Side-chain swaps in a nanobody against the rhodanese domain of human dual specificity protein phosphatase 2

The nanobody covers a surface made of helices, a strand and adjoining loops on the rhodanese domain of human dual specificity protein phosphatase 2. The helices and strand present mostly nonpolar side chains, while the loops contribute arginines. Every structure and reported effect here comes from computational prediction, not measurement.

Target sequence: EAERTLLLDCRPFLAFCRRHVRAARPVPWNALLRRRARGPPAAVLACLLPDRALRTRLVRGELARAVVLDEGSASVAELRPDSPAHVLLAALLHETRAGPTAVYFLRGGFDGFQGCCPDLCS

Starting nanobody: QVQLQESGGGLVQPGGSLRLSCAASGFTYSNAPMSWVRQAPGEGREWVSDIISTLGLTFYADSVKGRFTIARDNVKNTLYLLMDSLKSDDTAVYYCARAESDDLLTVGRFYAHWGQGTQVTVSS

Numbering runs sequentially along each chain and follows no antibody scheme. At the start, Ile52, Thr54, Leu55, Leu57 and Phe59 in the binder's CDR2 loop rest on the target's helices. In CDR3, Asp103 and Leu105 pair their backbones with target strand residues Phe105 and Val103, while the binder's Asp102 and Asp103 form salt bridges with target Arg107. Each round alters the incumbent, the best design so far, and is compared with it.

Round 1 makes the CDR2 swap L55Y, which is predicted to weaken binding greatly. Leu55 lies against target Val76, His86 and Leu89, with a hydrogen bond from its backbone to His86. The tyrosine variant cannot be placed reliably, perhaps because the long, rigid ring does not fit where leucine does.

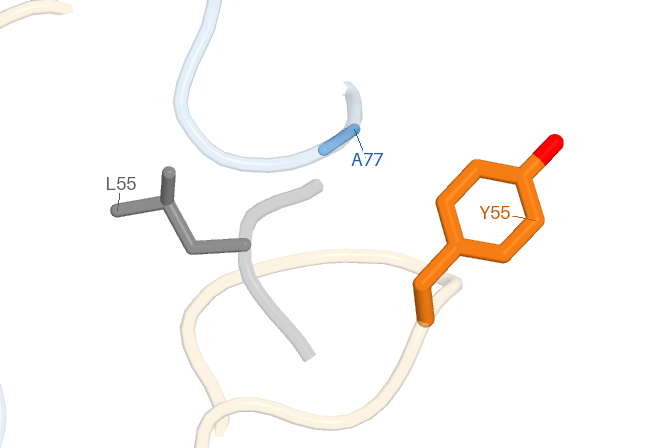
L55Y near target Ala77, with the old binder laid onto the new pose, the old side chain in gray, the new one in orange and the target in blue. Here and below, any dashes link polar atoms that lie close in one sampled model; the discussion ignores those that don't recur across predictions.

In round 2, T106L in CDR3 gives a far lower predicted affinity. Thr106 hydrogen-bonds to the backbone of target Val103, which a leucine side chain cannot do. That loss may matter, but the new complex is too uncertain to show it.

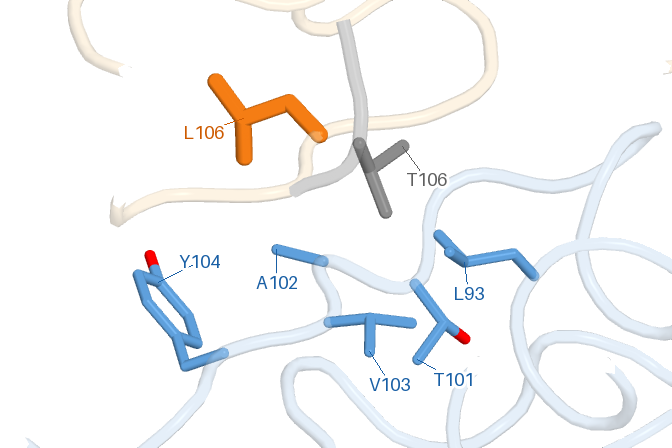
T106L beside target Leu93 and Thr101 through Tyr104.

Round 3, S30N+L104V+F110H, leaves predicted affinity about the same. Binder position 30, in CDR1, has no stable contact either way. Val104 keeps leucine's contact with target Tyr104 but not Ala102. Where Phe110 lay against target Pro100, Thr101 and Ala102, histidine retains Ala102 and hydrogen-bonds to the Pro100 backbone. Gains and losses may offset each other, and the starting design stays.

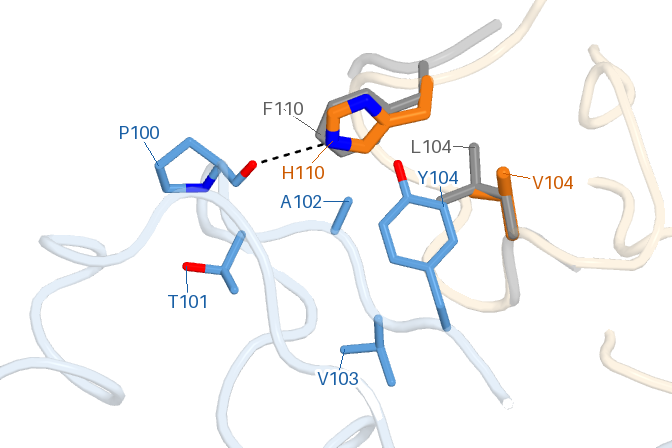
F110H and L104V with target Pro100 through Tyr104.

With T106W in round 4, the nanobody is predicted to bind much more weakly. Like leucine, tryptophan removes the hydroxyl available to the backbone of target Val103, and no dependable binding geometry emerges. Its bulk may also be hard for this loop to accommodate.

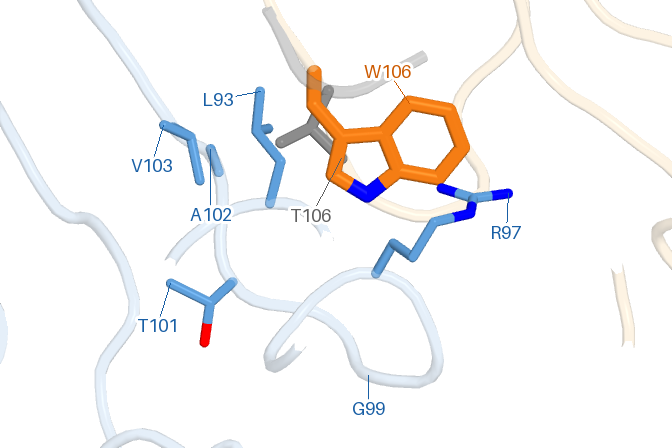
T106W among target Leu93, Arg97, Gly99 and Thr101 through Val103.

Round 5 combines L104V+T106Y+V107P and is predicted to strengthen binding. Tyr106 lies against target Arg97, Thr101 and Val103, hydrogen-bonds to the backbones of Arg97 and Gly99, and pairs its own backbone with Val103. A ring tipped with a hydroxyl plausibly suits a site offering both nonpolar surface and free backbone groups. Binder Val104 still meets target Tyr104, Pro107 only grazes target Ala102, and Phe110 loses target Thr101 and Ala102. No single swap can be credited, and all three enter the new incumbent.

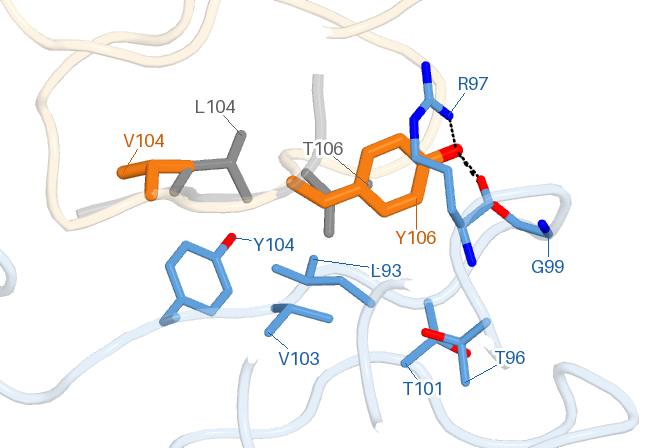
T106Y and L104V with target Arg97, Gly99, Thr101, Val103 and Tyr104.

Round 6 tests S30N alone, and predicted affinity is essentially unchanged. Neither serine nor asparagine engages the target steadily, which fits the outcome despite some shifted contacts elsewhere. The swap is not kept.

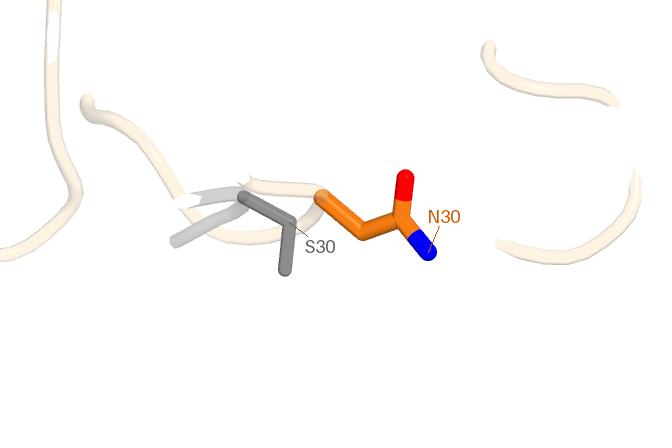
S30N, with no target residue near enough to be drawn.

In round 7, Y29S+S53Q+Y106S is predicted to bind about as tightly as the incumbent. Binder positions 29 and 53 lack lasting contacts before and after. Ser106 gives up the ring's packing but keeps the backbone pairing with target Val103, touches Ala102 and makes a backbone hydrogen bond with Arg97. Binder Asp103 loses its salt bridge, while binder Arg109 gains hydrogen bonds to the backbones of target Ala98 and Gly99, possibly in compensation. The incumbent stands.

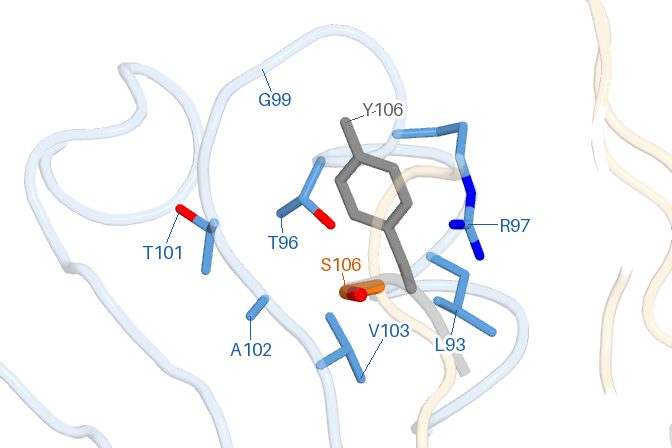
Y106S with target Leu93, Arg97, Gly99, Ala102 and Val103.

D103E, in round 8, lowers predicted affinity sharply. Binder Asp103 pairs with the backbone of target Phe105 and forms a salt bridge with Arg107. Glutamate preserves the charge yet yields no trustworthy placement, suggesting that its extra length is poorly tolerated beside the strand.

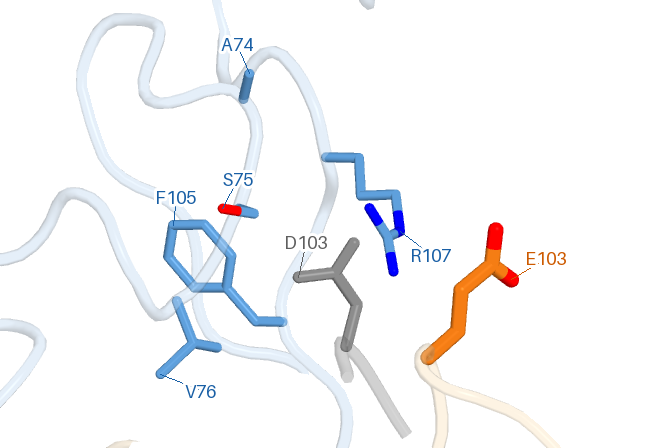
D103E near target Ala74, Ser75, Val76, Phe105 and Arg107.

Round 9 introduces Y106Q, with little change in predicted affinity. Like tyrosine, glutamine rests on target Arg97 and Val103 and keeps the backbone pairing. It also reaches target Leu93 and hydrogen-bonds to Thr96 and Thr101 in place of Arg97 and Gly99. An aromatic ring therefore seems dispensable in this design, though Tyr106 is retained.

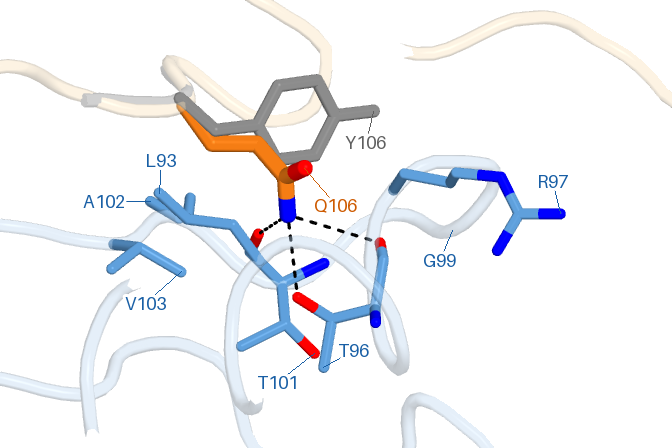
Y106Q with target Leu93, Thr96, Arg97, Thr101 and Val103.

The swap in round 10, L55V, is predicted to weaken binding severely. In the incumbent Leu55 leans on target His86, whereas the valine variant has no reliable bound arrangement. Since both a smaller and a larger residue fare badly, this helical patch probably favors leucine's particular reach and shape.

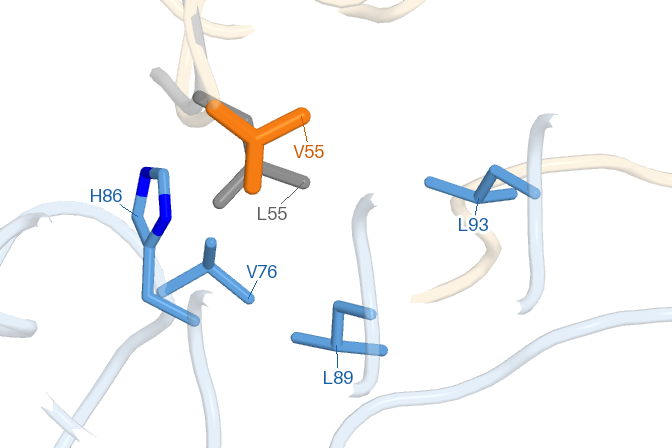
L55V with target Val76, His86, Leu89 and Leu93.

Round 11 tries D103H, and predicted affinity is far lower. Histidine replaces the charge that met target Arg107 with a bulky ring, next to the backbone pairing with target Phe105. The new contacts are too uncertain to describe, but crowding would account for glutamate and histidine alike.

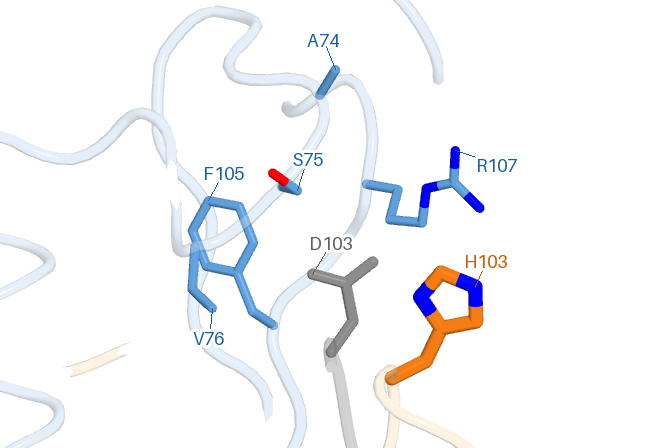
D103H near target Ala74, Ser75, Val76, Phe105 and Arg107.

In round 12, the F110H variant is predicted to bind more tightly and becomes the incumbent. Neither residue at this CDR3 position holds a steady contact here, so direct contacts do not explain the gain. Elsewhere, binder Leu105 now meets target Phe105, and binder Arg109 hydrogen-bonds to the backbone of target Ala98. The same swap belonged to a neutral combination in round 3, so its effect may depend on its neighbors.

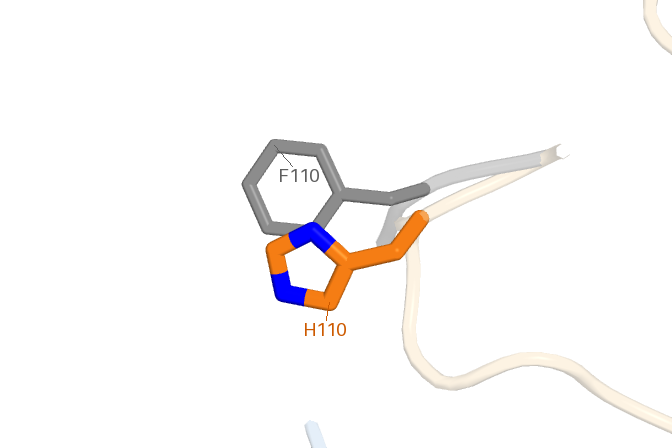
F110H, with no target residue within drawing distance.

Round 13 makes D103T, and predicted affinity is higher. Threonine forgoes aspartate's salt bridge but preserves the backbone pairing with target Phe105 and the packing against Arg107, and it adds packing on Phe105. Binder Tyr29 also settles against target Arg107, and binder Thr54 against target Ala77. Compactness thus appears more important than charge at this position, perhaps because binder Asp102 still supplies a salt bridge. The swap is carried forward.

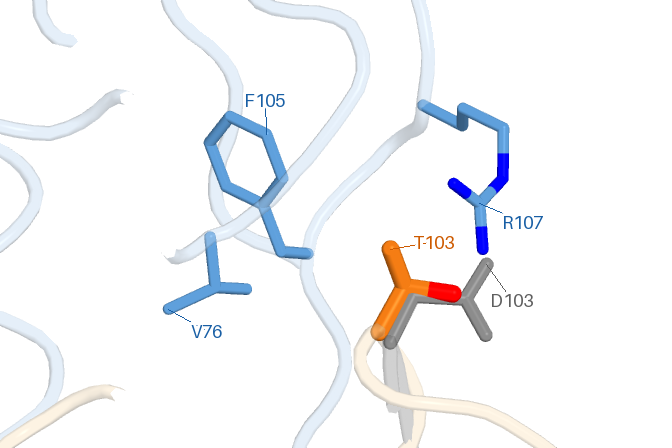
D103T with target Val76, Phe105 and Arg107.

Y106S on its own, in round 14, is predicted to weaken binding greatly. Serine holds on to target Val103 but loses tyrosine's contacts with Arg97, Gly99 and Thr101. The packing just gained by binder Tyr29, Thr54 and Thr103 also disappears, and framework Lys65 approaches the like-charged target Arg97. Serine was tolerated alongside other swaps in round 7, so its cost seems to depend on the rest of the design.

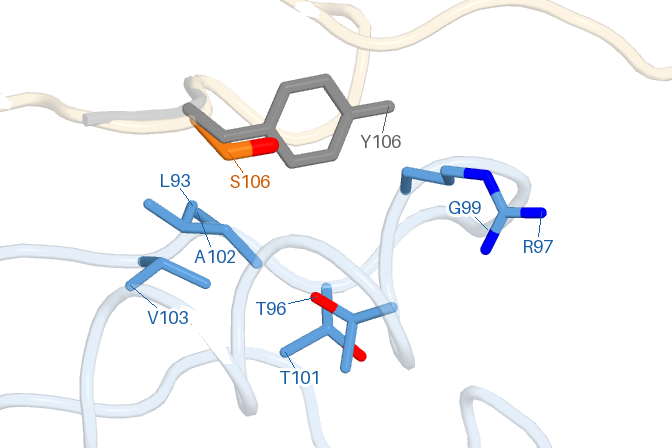
Y106S beside target Thr96, Arg97, Gly99, Thr101 and Val103.

Round 15 isolates Y29S, and the nanobody is predicted to bind far more weakly. The CDR1 tyrosine lies against target Arg107, a contact serine does not maintain. Binder Thr103 and Leu105 also lose packing on the aromatic residues of the target strand. Tyr29 had no stable contact to lose in round 7, which may explain the different outcome.

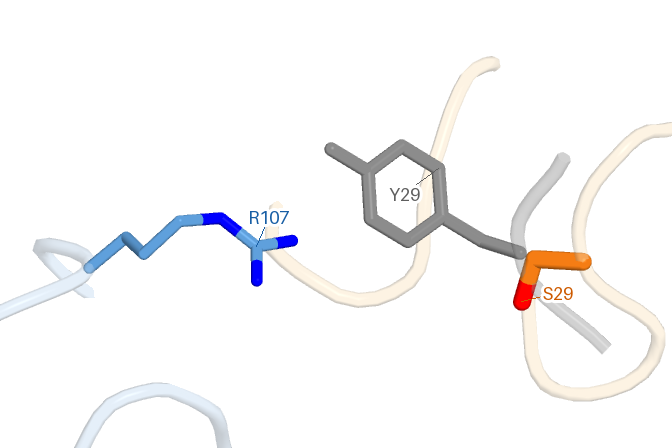
Y29S with target Arg107.

In round 16, T54I+Y106T+R109S gives a much lower predicted affinity. Ile54 covers target Val76 and Ala77 as threonine did, and binder position 109 only brushes the target loop with either residue. Thr106 reduces tyrosine's network to hydrogen bonding with the backbone of target Val103. Binder Thr103 also loses its backbone pairing, and binder Tyr29 and Leu55 lose their packing on target Arg107 and His86, respectively. The change at 106 is a plausible cause, but the swaps are not separated.

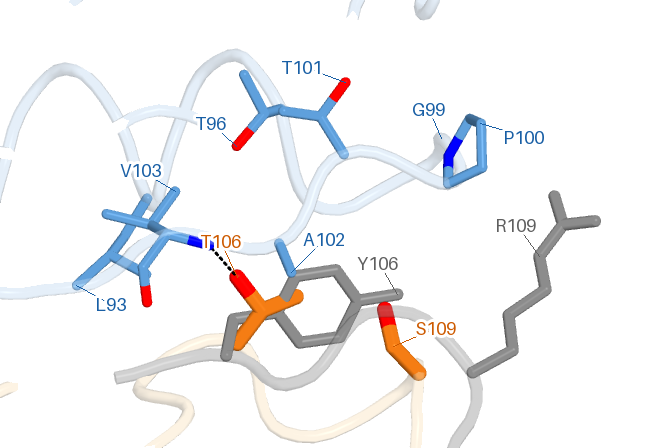
Y106T and R109S with target Leu93, Thr96 and Gly99 through Val103.

The best design overall is that of round 13, carrying D103T+L104V+T106Y+V107P+F110H. It is predicted to bind far more tightly than the starting nanobody, and its interface is modelled with confidence.

Final nanobody: QVQLQESGGGLVQPGGSLRLSCAASGFTYSNAPMSWVRQAPGEGREWVSDIISTLGLTFYADSVKGRFTIARDNVKNTLYLLMDSLKSDDTAVYYCARAESDTVLYPGRHYAHWGQGTQVTVSS

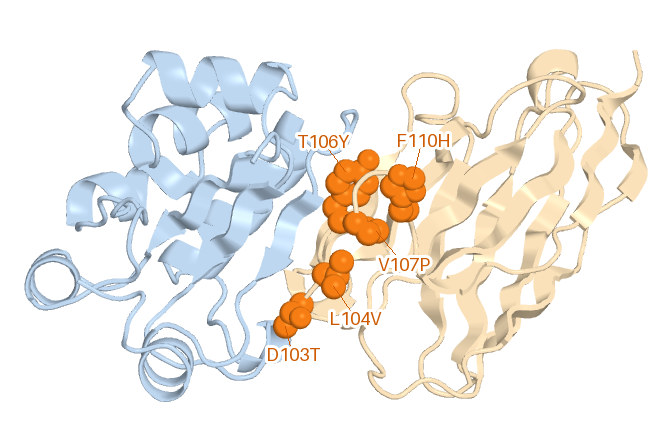
The whole final complex, with the target in pale blue, the binder in pale orange and the side chains that differ from the start as orange spheres.

Against this target, the predictions favor a CDR3 that pairs its backbone with the strand through binder positions 103 and 105, with Leu105 spanning nonpolar residues of both strand and helices. Position 103 is best served by a compact side chain, threonine ahead of aspartate, while binder Asp102 and Tyr29 supply charge and an aromatic face to target Arg107. The helices call for largely nonpolar CDR2 side chains, notably leucine at 55. Binder position 106 favors a side chain that both packs and hydrogen-bonds to the target loop, namely tyrosine or, in the one design tested, glutamine, each flanked by Val104 and Pro107. Histidine is preferred at binder position 110 in this setting, without an evident contact. The predictions argue against tyrosine or valine at 55, glutamate or histidine at 103, leucine or tryptophan at 106 in the starting loop, and serine in place of Tyr29 or Tyr106 once both engage the target.